The target is an ABM (antibiotic biosynthesis monooxygenase) domain-containing protein, with this sequence: MTYVSISALAFPRGIEAEIEKRFAERKKAVDAAPGFESFELLRPVEGEDRYLVVTRWDSQANYEKWDATRNPDAHTEDSKRGMSVEVSGFELVQHDE
The starting binder is a minibinder of 91 residues, with this sequence: SKLAKRMEAELEKAGKEFYKKEGVPILKPLEVGSLYNDIDPPPYFFILVQLGEALAAVEVEEKDLTEKTFDAQVEKQIAKLEAKLRARLAQ

The predicted pose of the binder on its target:
């Protein structure tokens, strides 16, 4: 079942252009991970103040394999600087086009 | 990386000296840190420096940060930092 991971990124105001540029210039290394399907970055407009990174995977197991290969210490200092990442996972139960 | 952390330390020092030189009251602490896209980072380091209400981002390409180039890169990034901080304080 398609698994959707949403990372909500909070950071201080004033660097939105830099953040979007950083994501636009990503290496696309995750795109080669087994089971990876899509990558989207959502800019907050209303109701949510955080940027959302939405990734879709063919299974939760494949997401977890990729997630386990990442450096767990990459963000240990972010919370002290008003930056945070909150990760949520979902199963795609309905998709209509 | 060790060189990225050394760069952060140099930018922290420069930000503090900028603060003192510009005479800005310290209402919030100076903070320095790297912002990493842990999902899929670009091929550069992204260093955030906060000086009171002013926030600046400095980009350093991974290929440009070597032992041989470190001093030249430090000088370059300090100049960028000061320009960005000055522009934000003028707002």
């Amino acid at each position: 079942m398609t698994y959707v991971s949403i990372s909500a990124l909070a950071f201080p105001r004033g660097i939105e252009a830099e953040i979007e540029k950083r994501f636009a210039e990503r290496k696309k290394a995750v795109d080669a991970a087994p089971g990876f399907e899509s990558f989207e970055l959502l800019r907050p407009v209303e109701g949510e103040d955080r940027y959302l990174v939405v990734t879709r995977w063919d299974s939760q197991a494949n997401y977890e394999k990729w997630d386990a290969t990442r450096n767990p210490d990459a963000h240990t200092e972010d919370s002290k600087r008003g930056m945070s990442v909150e990760v949520s996972g979902f199963e795609l139960v309905q998709h209509d086009e | 990386s060790k060189l990225a952390k050394r760069m952060e330390a140099e930018l922290e020092k420069a930000g503090k000296e900028f603060y003192k030189k510009e005479g800005v009251p310290i209402l919030k602490p100076l903070e320095v840190g790297s912002l990493y896209n842990d999902i899929d980072p670009p091929p550069y380091f992204f260093i955030l420096v906060q000086l009171g209400e002013a926030l600046a981002a400095v980009e350093v390409e991974e290929k440009d940060l070597t032992e041989k180039t470190f001093d030249a890169q430090v000088e370059k990034q300090i100049a960028k930092l000061e320009a960005k901080l000055r522009a934000r304080l003028a707002q």

The site on the target mixes greasy and charged surface. Phe11, Pro12, Ile15, Ile19, Phe23, Val53, Trp66 and Met83 supply the greasy part. Arg22, Arg26, Lys27, Lys28, Arg70 and Arg81 make much of the rest basic, with Glu18, Asp31 and Asp78 as acidic exceptions. The binder meets this surface mainly with three strands and the loop joining the first two. In the starting design, binder Leu35 and Leu48 lie against target Met83, binder Phe46 covers Glu18 and Arg22, and binder Asp38 and Asp40 form salt bridges with Arg70 and Arg26.

Structures and outcomes alike are computed, not measured; the binding effects described here are plausible, but they remain predictions. Each candidate is compared with the incumbent, the best design so far, which at first is the starting binder.

If D38N/L48K is engineered into this binder, the target is predicted to find it a looser partner, so the incumbent stays. Asp38, in the loop after strand 1, pairs with target Arg70 and hydrogen-bonds to His75. Leu48, on strand 2, rests on target Ile15 and Met83. The candidate's pose is too uncertain to show what replaces these contacts. One likely problem is Lys48, which would bring a charge to a greasy patch, but the two substitutions are not separated.

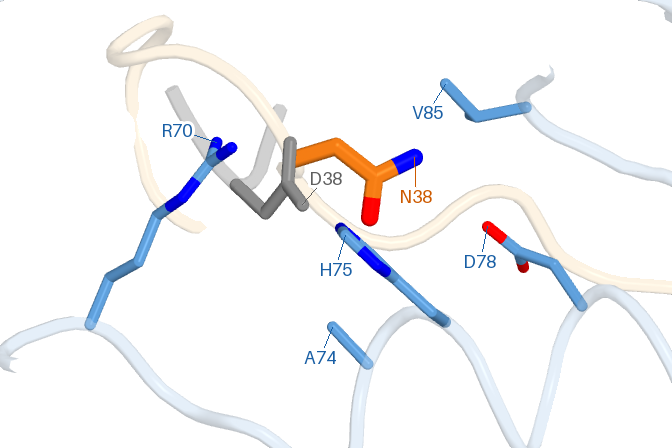
Close-up of D38N, with the old side chain gray, the new one orange, and target residues Arg70, Ala74, His75, Asp78 and Val85 blue. These views use one predicted model apiece and draw its polar contacts as dashes; only those that persist from model to model count as bonds in the text.

Scored: E31W/L35Q. Predicted verdict: loss, and the incumbent is kept. Both residues are on strand 1. Glu31 only grazes target Lys80 and Arg81, while Leu35 lies on Met83 and its backbone hydrogen-bonds to Arg22. The model gives no reliable placement for either new side chain. Gln35 is polar where Leu35 met a greasy neighbor, which may account for part of the loss; the share due to Trp31 is unknown.

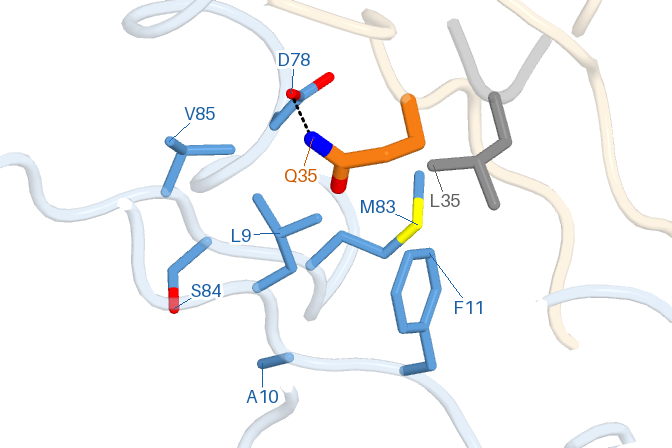
Close-up of L35Q, with target residues Leu9, Ala10, Phe11, Asp78, Met83, Ser84 and Val85.

The binder with P41E/P43S is predicted to outbind the incumbent by a large margin, and it becomes the new incumbent. Pro41, in the loop, shares a backbone hydrogen bond with target Lys27, and Pro43, at the start of strand 2, also lies on Lys27. After the change, Glu41 rests against Lys27 and Ala29, while Ser43 has no lasting contact. The whole pose shifts: binder Glu31 gains a salt bridge with Arg81, and Leu35 reaches Asp78 but gives up its backbone bond to Arg22. An acid beside Lys27 plausibly helps, though the pair arrives together and neither substitution can be credited alone.

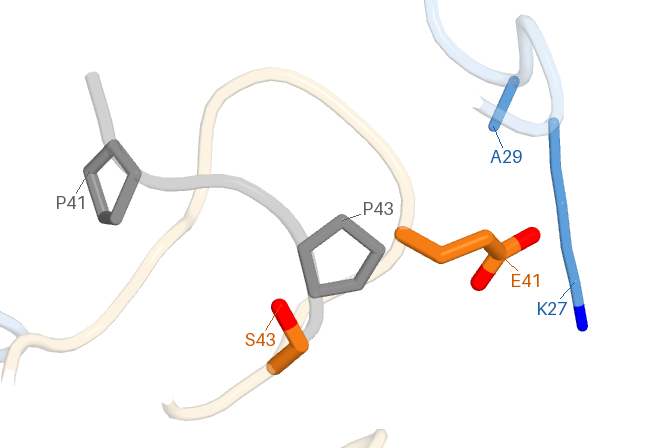
Close-up of P41E and P43S, with the old binder laid onto the new pose and target residues Lys27 and Ala29.

Entry for the N37I/D38P variant of this binder. Predicted verdict: a severely impaired binder, so the incumbent stands. In the shifted pose Asn37, at the end of strand 1, has no steady partner. Its neighbor Asp38 is busy: its side chain forms a salt bridge with target Arg70 and hydrogen-bonds to His75, and its backbone also bonds to Arg70. The new pose cannot be trusted in detail, and the old contacts alone do not settle why the pair fares so badly.

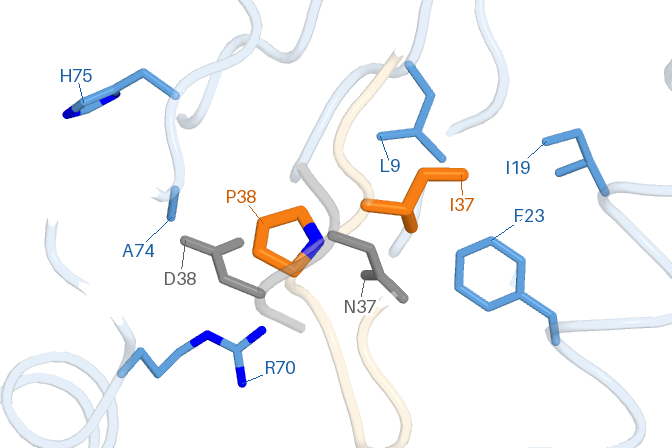
Close-up of D38P and N37I, with target residues Leu9, Ile19, Phe23, Arg70, Ala74 and His75.

With A54M/K84E, the predicted hold of the binder on the target loosens greatly, and the incumbent remains. Ala54, on strand 3, nestles against target Pro12 and Ile15 and shares a backbone hydrogen bond with Arg13. Lys84, on helix 2, forms a salt bridge with target Glu18. No dependable contacts can be read for the candidate. Glu84 would put like charge opposite Glu18, a probable cost, but the larger Met54 may matter too.

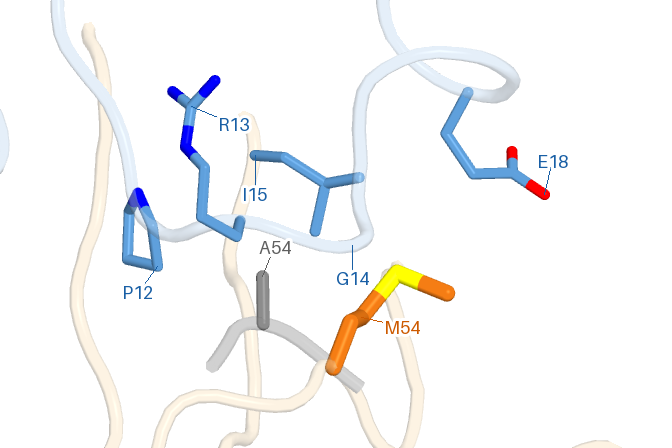
Close-up of A54M, with target residues Pro12, Arg13, Gly14, Ile15 and Glu18.

Logged: I47E/L55F. Predicted affinity for the target: much worsened, so the incumbent is retained. Ile47, on strand 2, covers target Phe11, Ile15 and Met83. Glu47 touches only Pro12 and Met83. On strand 3, residue 55 just grazes Ile15 both before and after. Binder Phe45 picks up contacts with Phe11 and Ile15, yet binder Glu8 loses its salt bridge with Arg81. A charged side chain on this greasy patch is the likeliest fault, although L55F is not tested apart from it.

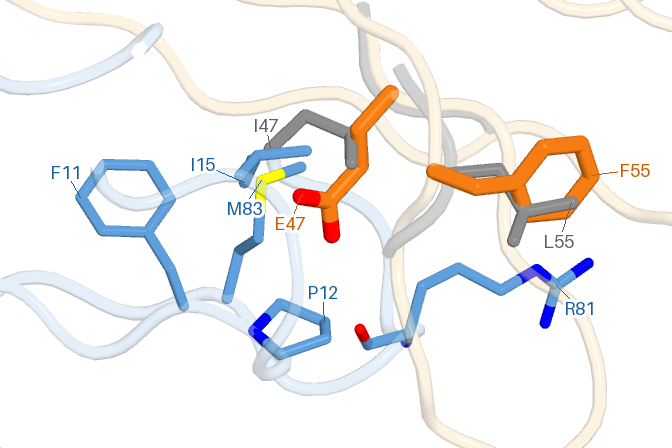
Close-up of I47E and L55F, with target residues Phe11, Pro12, Ile15, Arg81 and Met83.

If K5E/N37I/D38P is engineered into this binder, the target is predicted to find it a far looser partner; the incumbent holds its place. This is the earlier N37I/D38P pair with one addition. Lys5, on helix 1, lightly brushes target Glu77 and Ser79. Again the modelled pose is too unsure to read. The pair does badly with or without Glu5, so K5E does not rescue it, and the contacts leave the underlying cause open.

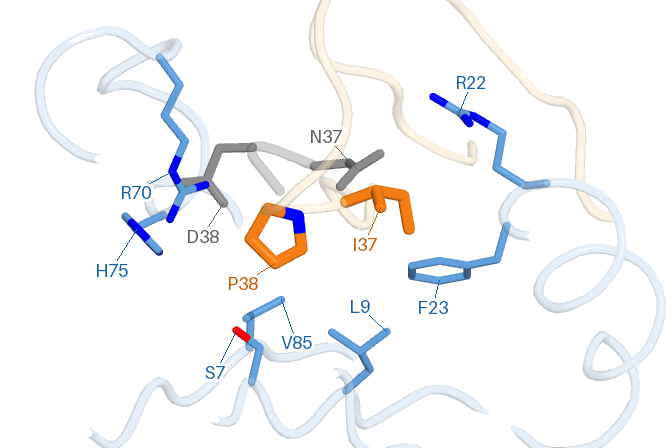
Close-up of D38P and N37I, with target residues Ser7, Leu9, Arg22, Phe23, Arg70, His75 and Val85.

Scored: Y36W/R88H. Predicted verdict: a large loss, with the incumbent unchanged. Tyr36, on strand 1, lies over target Ala74 and His75, and its backbone hydrogen-bonds to Asp78. Arg88, on helix 2, hydrogen-bonds to the backbone of Gly14. Neither replacement has a reliably modelled position. Trp36 keeps an aromatic ring and His88 can still hydrogen-bond, so the contacts do not explain the size of the drop.

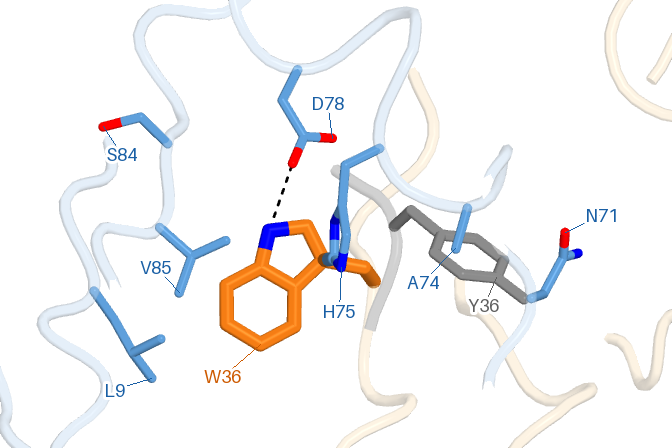
Close-up of Y36W, with target residues Leu9, Asn71, Ala74, His75, Asp78, Ser84 and Val85.

The binder with D38G/A54L/E61Y is predicted to underperform the incumbent by a wide margin, and is not carried forward. Gly38 removes the side chain that meets Arg70 and His75. Leu54 enlarges the spot against Pro12 and Ile15. Tyr61, on strand 3, replaces a glutamate that forms a salt bridge with target Lys27. The computed pose is again uncertain. Extra bulk at position 54 is a reasonable suspect, since Met54 also appears in a poor candidate, but three changes at once prevent a firm assignment.

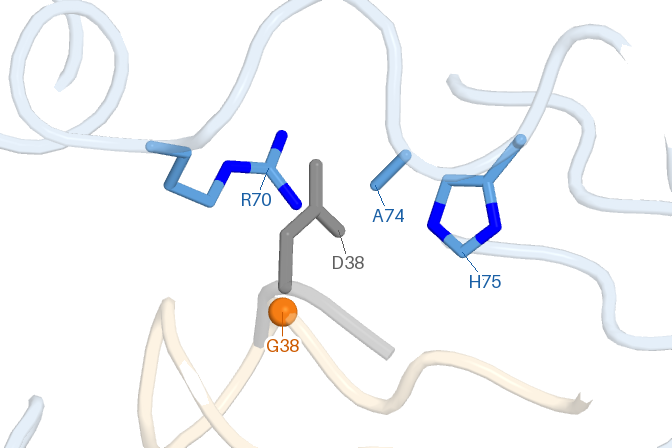
Close-up of D38G, with target residues Arg70, Ala74 and His75.

Entry for the V32L/E61D variant of this binder. Predicted verdict: a badly impaired binder; the incumbent stays in place. Val32, on strand 1, contacts target Arg81 through its backbone, while Glu61 makes its salt bridge with Lys27. How the candidate sits is unclear. Asp61 keeps the negative charge but is shorter than glutamate, so it may reach Lys27 less well. The effect of Leu32 cannot be separated from this.

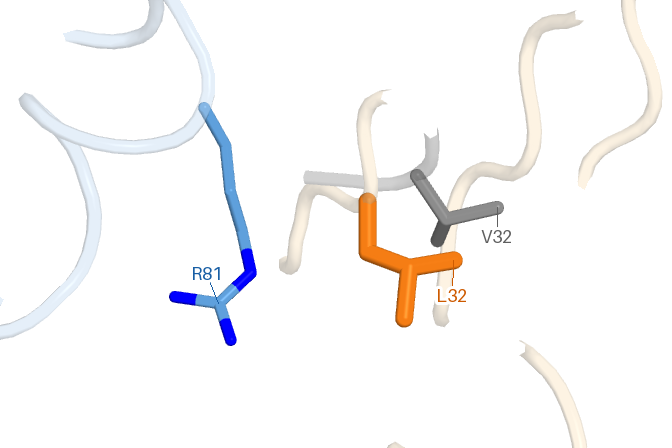
Close-up of V32L, with target residue Arg81.

With K5E/I47A, the predicted hold of the binder on the target loosens sharply, and the incumbent is kept. Ile47 covers Phe11, Ile15 and Met83 on the target; Lys5 stays at the edge near Glu77 and Ser79. The modelled complex gives no firm contacts for either replacement. Ala47 is still greasy but much smaller, so it probably covers less of that patch. Glu5 may contribute as well.

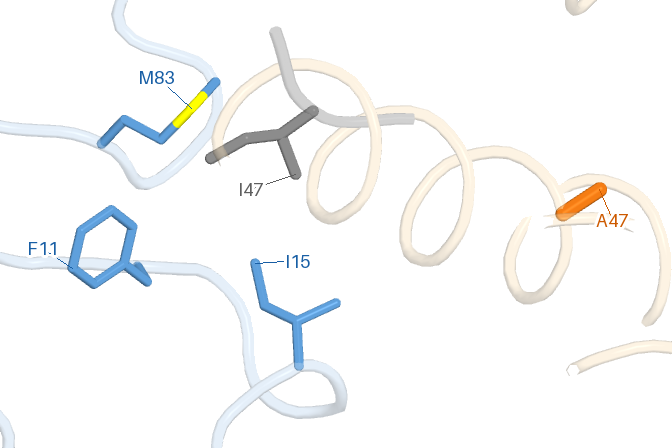
Close-up of I47A, with the variant laid onto the earlier design's pose and target residues Phe11, Ile15 and Met83.

Logged: K5E/I39V. Predicted affinity for the target: much worsened, leaving the incumbent as it is. Ile39, in the loop, rests on target Val53. Here the new pose can be read: Val39 touches Val30, Val53 and Trp66, while Glu5 has no steady contact. Elsewhere, binder Asp38 no longer lies on Arg70, Glu41 leaves Ala29, and Phe45 leaves Arg22. Residue 39 itself gains neighbors, so its own contacts do not explain the loss.

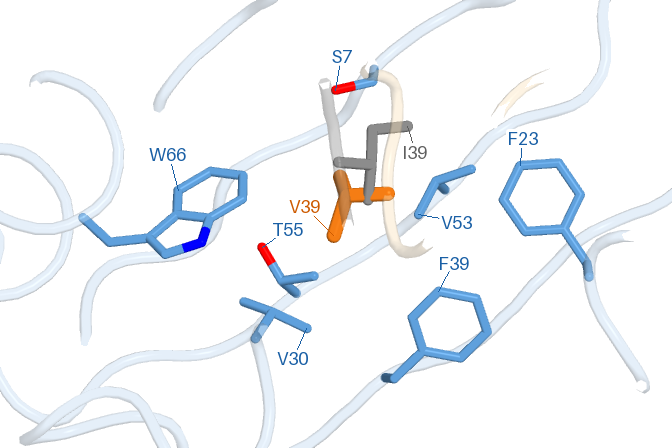
Close-up of I39V, with target residues Ser7, Phe23, Val30, Phe39, Val53, Thr55 and Trp66.

If K5E/E41P is engineered into this binder, the target is predicted to find it a much looser partner, and the incumbent is not replaced. E41P restores the proline of the starting design, now in the shifted pose. It removes the glutamate that lies against target Lys27 and Ala29. The candidate's own contacts are not dependable. Losing an acid next to Lys27 probably hurts, which agrees with the earlier gain that included P41E, but K5E clouds the comparison.

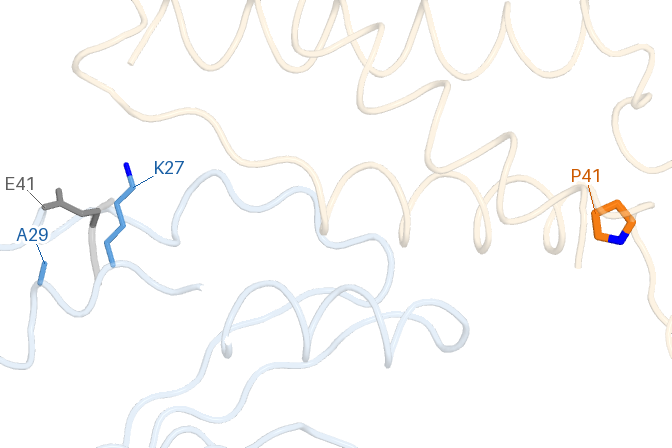
Close-up of E41P, with the variant laid onto the earlier design's pose and target residues Lys27 and Ala29.

Scored: L27D/D38P/E59K. Predicted verdict: a heavy loss, so the incumbent continues. Leu27, in a loop, has no steady contact with the target. Asp38 holds Arg70 and His75, and Glu59, on strand 3, forms a salt bridge with Arg22. The new arrangement cannot be modelled with confidence. Lys59 would face Arg22 with like charge, the clearest liability among the three, though not one proved by itself.

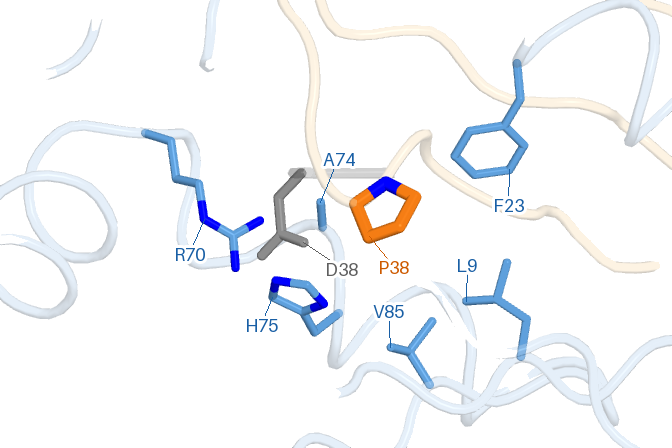
Close-up of D38P, with target residues Leu9, Phe23, Arg70, Ala74, His75 and Val85.

The binder with N37I/D38P/K63E is predicted to outbind the incumbent, a plain gain, and it becomes the new incumbent. Ile37 now lies on target Arg22 and Phe23. Pro38 gives up the salt bridge but keeps its backbone hydrogen bond to Arg70. The backbones of binder Ile39 and Glu41, along with Ser43, gain hydrogen bonds to Arg22, while Glu8 and Val32 lose theirs to Arg81. Lys63, in a loop, had sat near Lys27; Glu63 has no steady contact but removes that like charge. The same pair without K63E does far worse, so K63E appears to matter in this setting, though it is never tried alone.

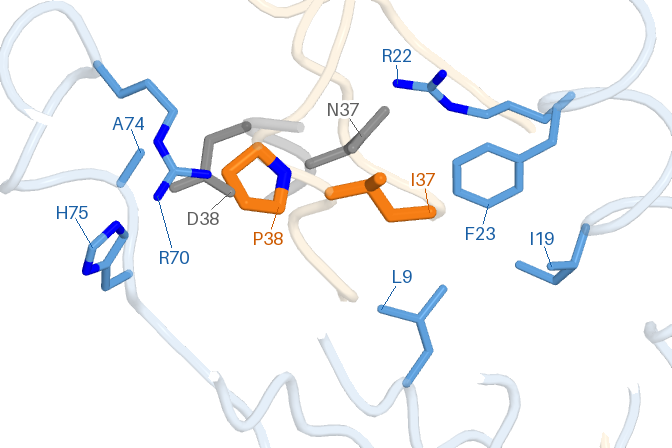
Close-up of D38P and N37I, with target residues Leu9, Ile19, Arg22, Phe23, Arg70, Ala74 and His75.

Entry for the G33P/I37L variant of this binder. Predicted verdict: a greatly impaired binder, and the incumbent remains. Gly33, on strand 1, skims target Asp78, Arg81 and Met83; Ile37 covers Arg22 and Phe23. No trustworthy pose emerges. Leucine is as greasy as isoleucine, so the added bulk of Pro33 may be the greater burden, but the two are not tested separately.

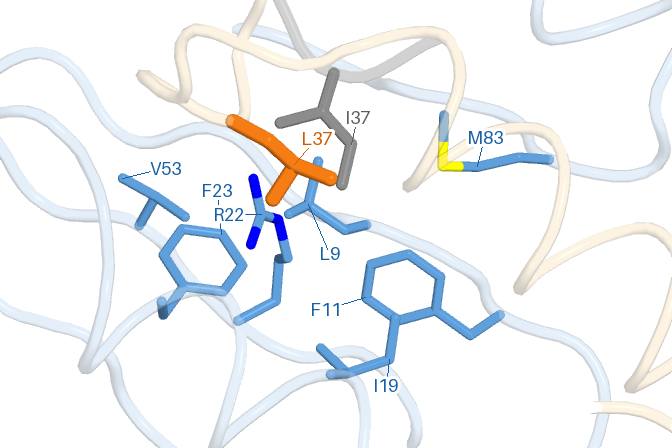
Close-up of I37L, with target residues Leu9, Phe11, Ile19, Arg22, Phe23, Val53 and Met83.

With P38V/P42A/F45I, the predicted hold of the binder on the target loosens markedly, and the incumbent stands. Val38 moves from Arg70 to His75, and Ala42 loses a slight touch on Arg22. Ile45, on strand 2, loses the contacts that Phe45 makes with Glu18, Ile19 and Arg22. The pose shifts, and the backbone bonds from binder Ile39 and Glu41 to Arg22 disappear. Loss of the large aromatic ring at 45 is a likely contributor, not an isolated cause.

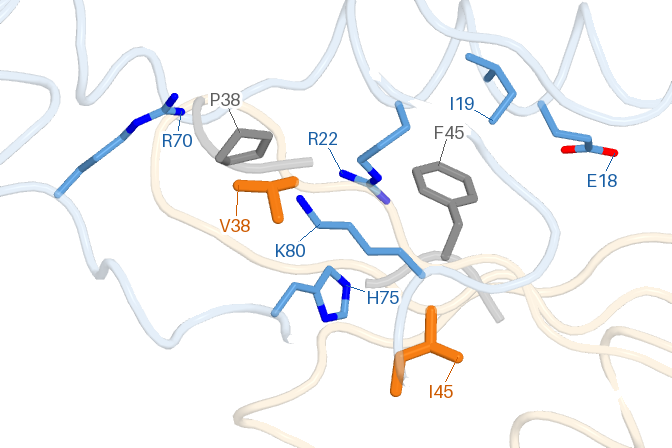
Close-up of P38V and F45I, with target residues Glu18, Ile19, Arg22, Arg70, His75 and Lys80.

The overall best design carries P41E/P43S and N37I/D38P/K63E, and is predicted to bind far better than the starting binder: SKLAKRMEAELEKAGKEFYKKEGVPILKPLEVGSLYIPIDEPSYFFILVQLGEALAAVEVEEEDLTEKTFDAQVEKQIAKLEAKLRARLAQ

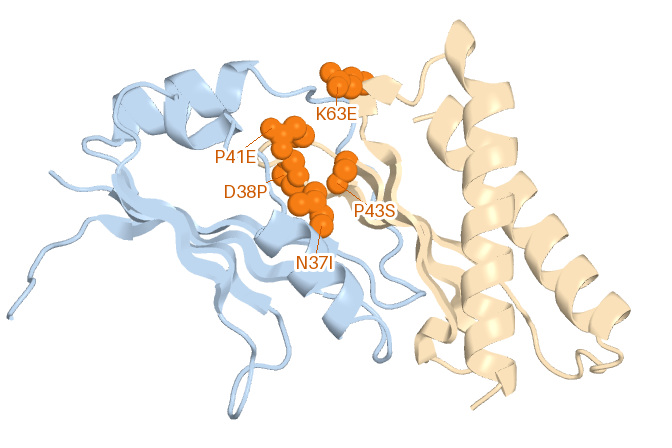
The whole final complex, with the target pale blue, the binder pale orange, and the side chains that differ from the start shown as orange spheres.

For this target, the predictions favor a binder that covers the greasy patch and answers the basic residues around it. Leu35 and Ile47 meet Met83, Phe45 covers Ile19 and Arg22, and Ile37 reaches Phe23. These positions want greasy side chains of good size, with an aromatic ring at 45. Polar, charged or much smaller replacements at 35, 45 and 47 all appear in losing candidates, though always in company. Position 54 seems to want a small residue, since neither Met nor Leu does well there.

Acids suit the basic rim: Asp40 meets Arg26, Glu41 and Glu61 meet Lys27, and Glu59 meets Arg22. Lys84 suits the acidic Glu18. The predictions advise against reversing the charge at 59 or 84, shortening the acid at 61, or putting a lysine at 63 near Lys27. Position 38 is subtler. Proline there succeeds only alongside Ile37 and Glu63, so the salt bridge to Arg70 is dispensable in that setting, not in general. Tyr36 and Arg88 are best left alone, since changing them together is costly for reasons the contacts do not show. K5E appears only in losing candidates, but never by itself, so its own effect remains open.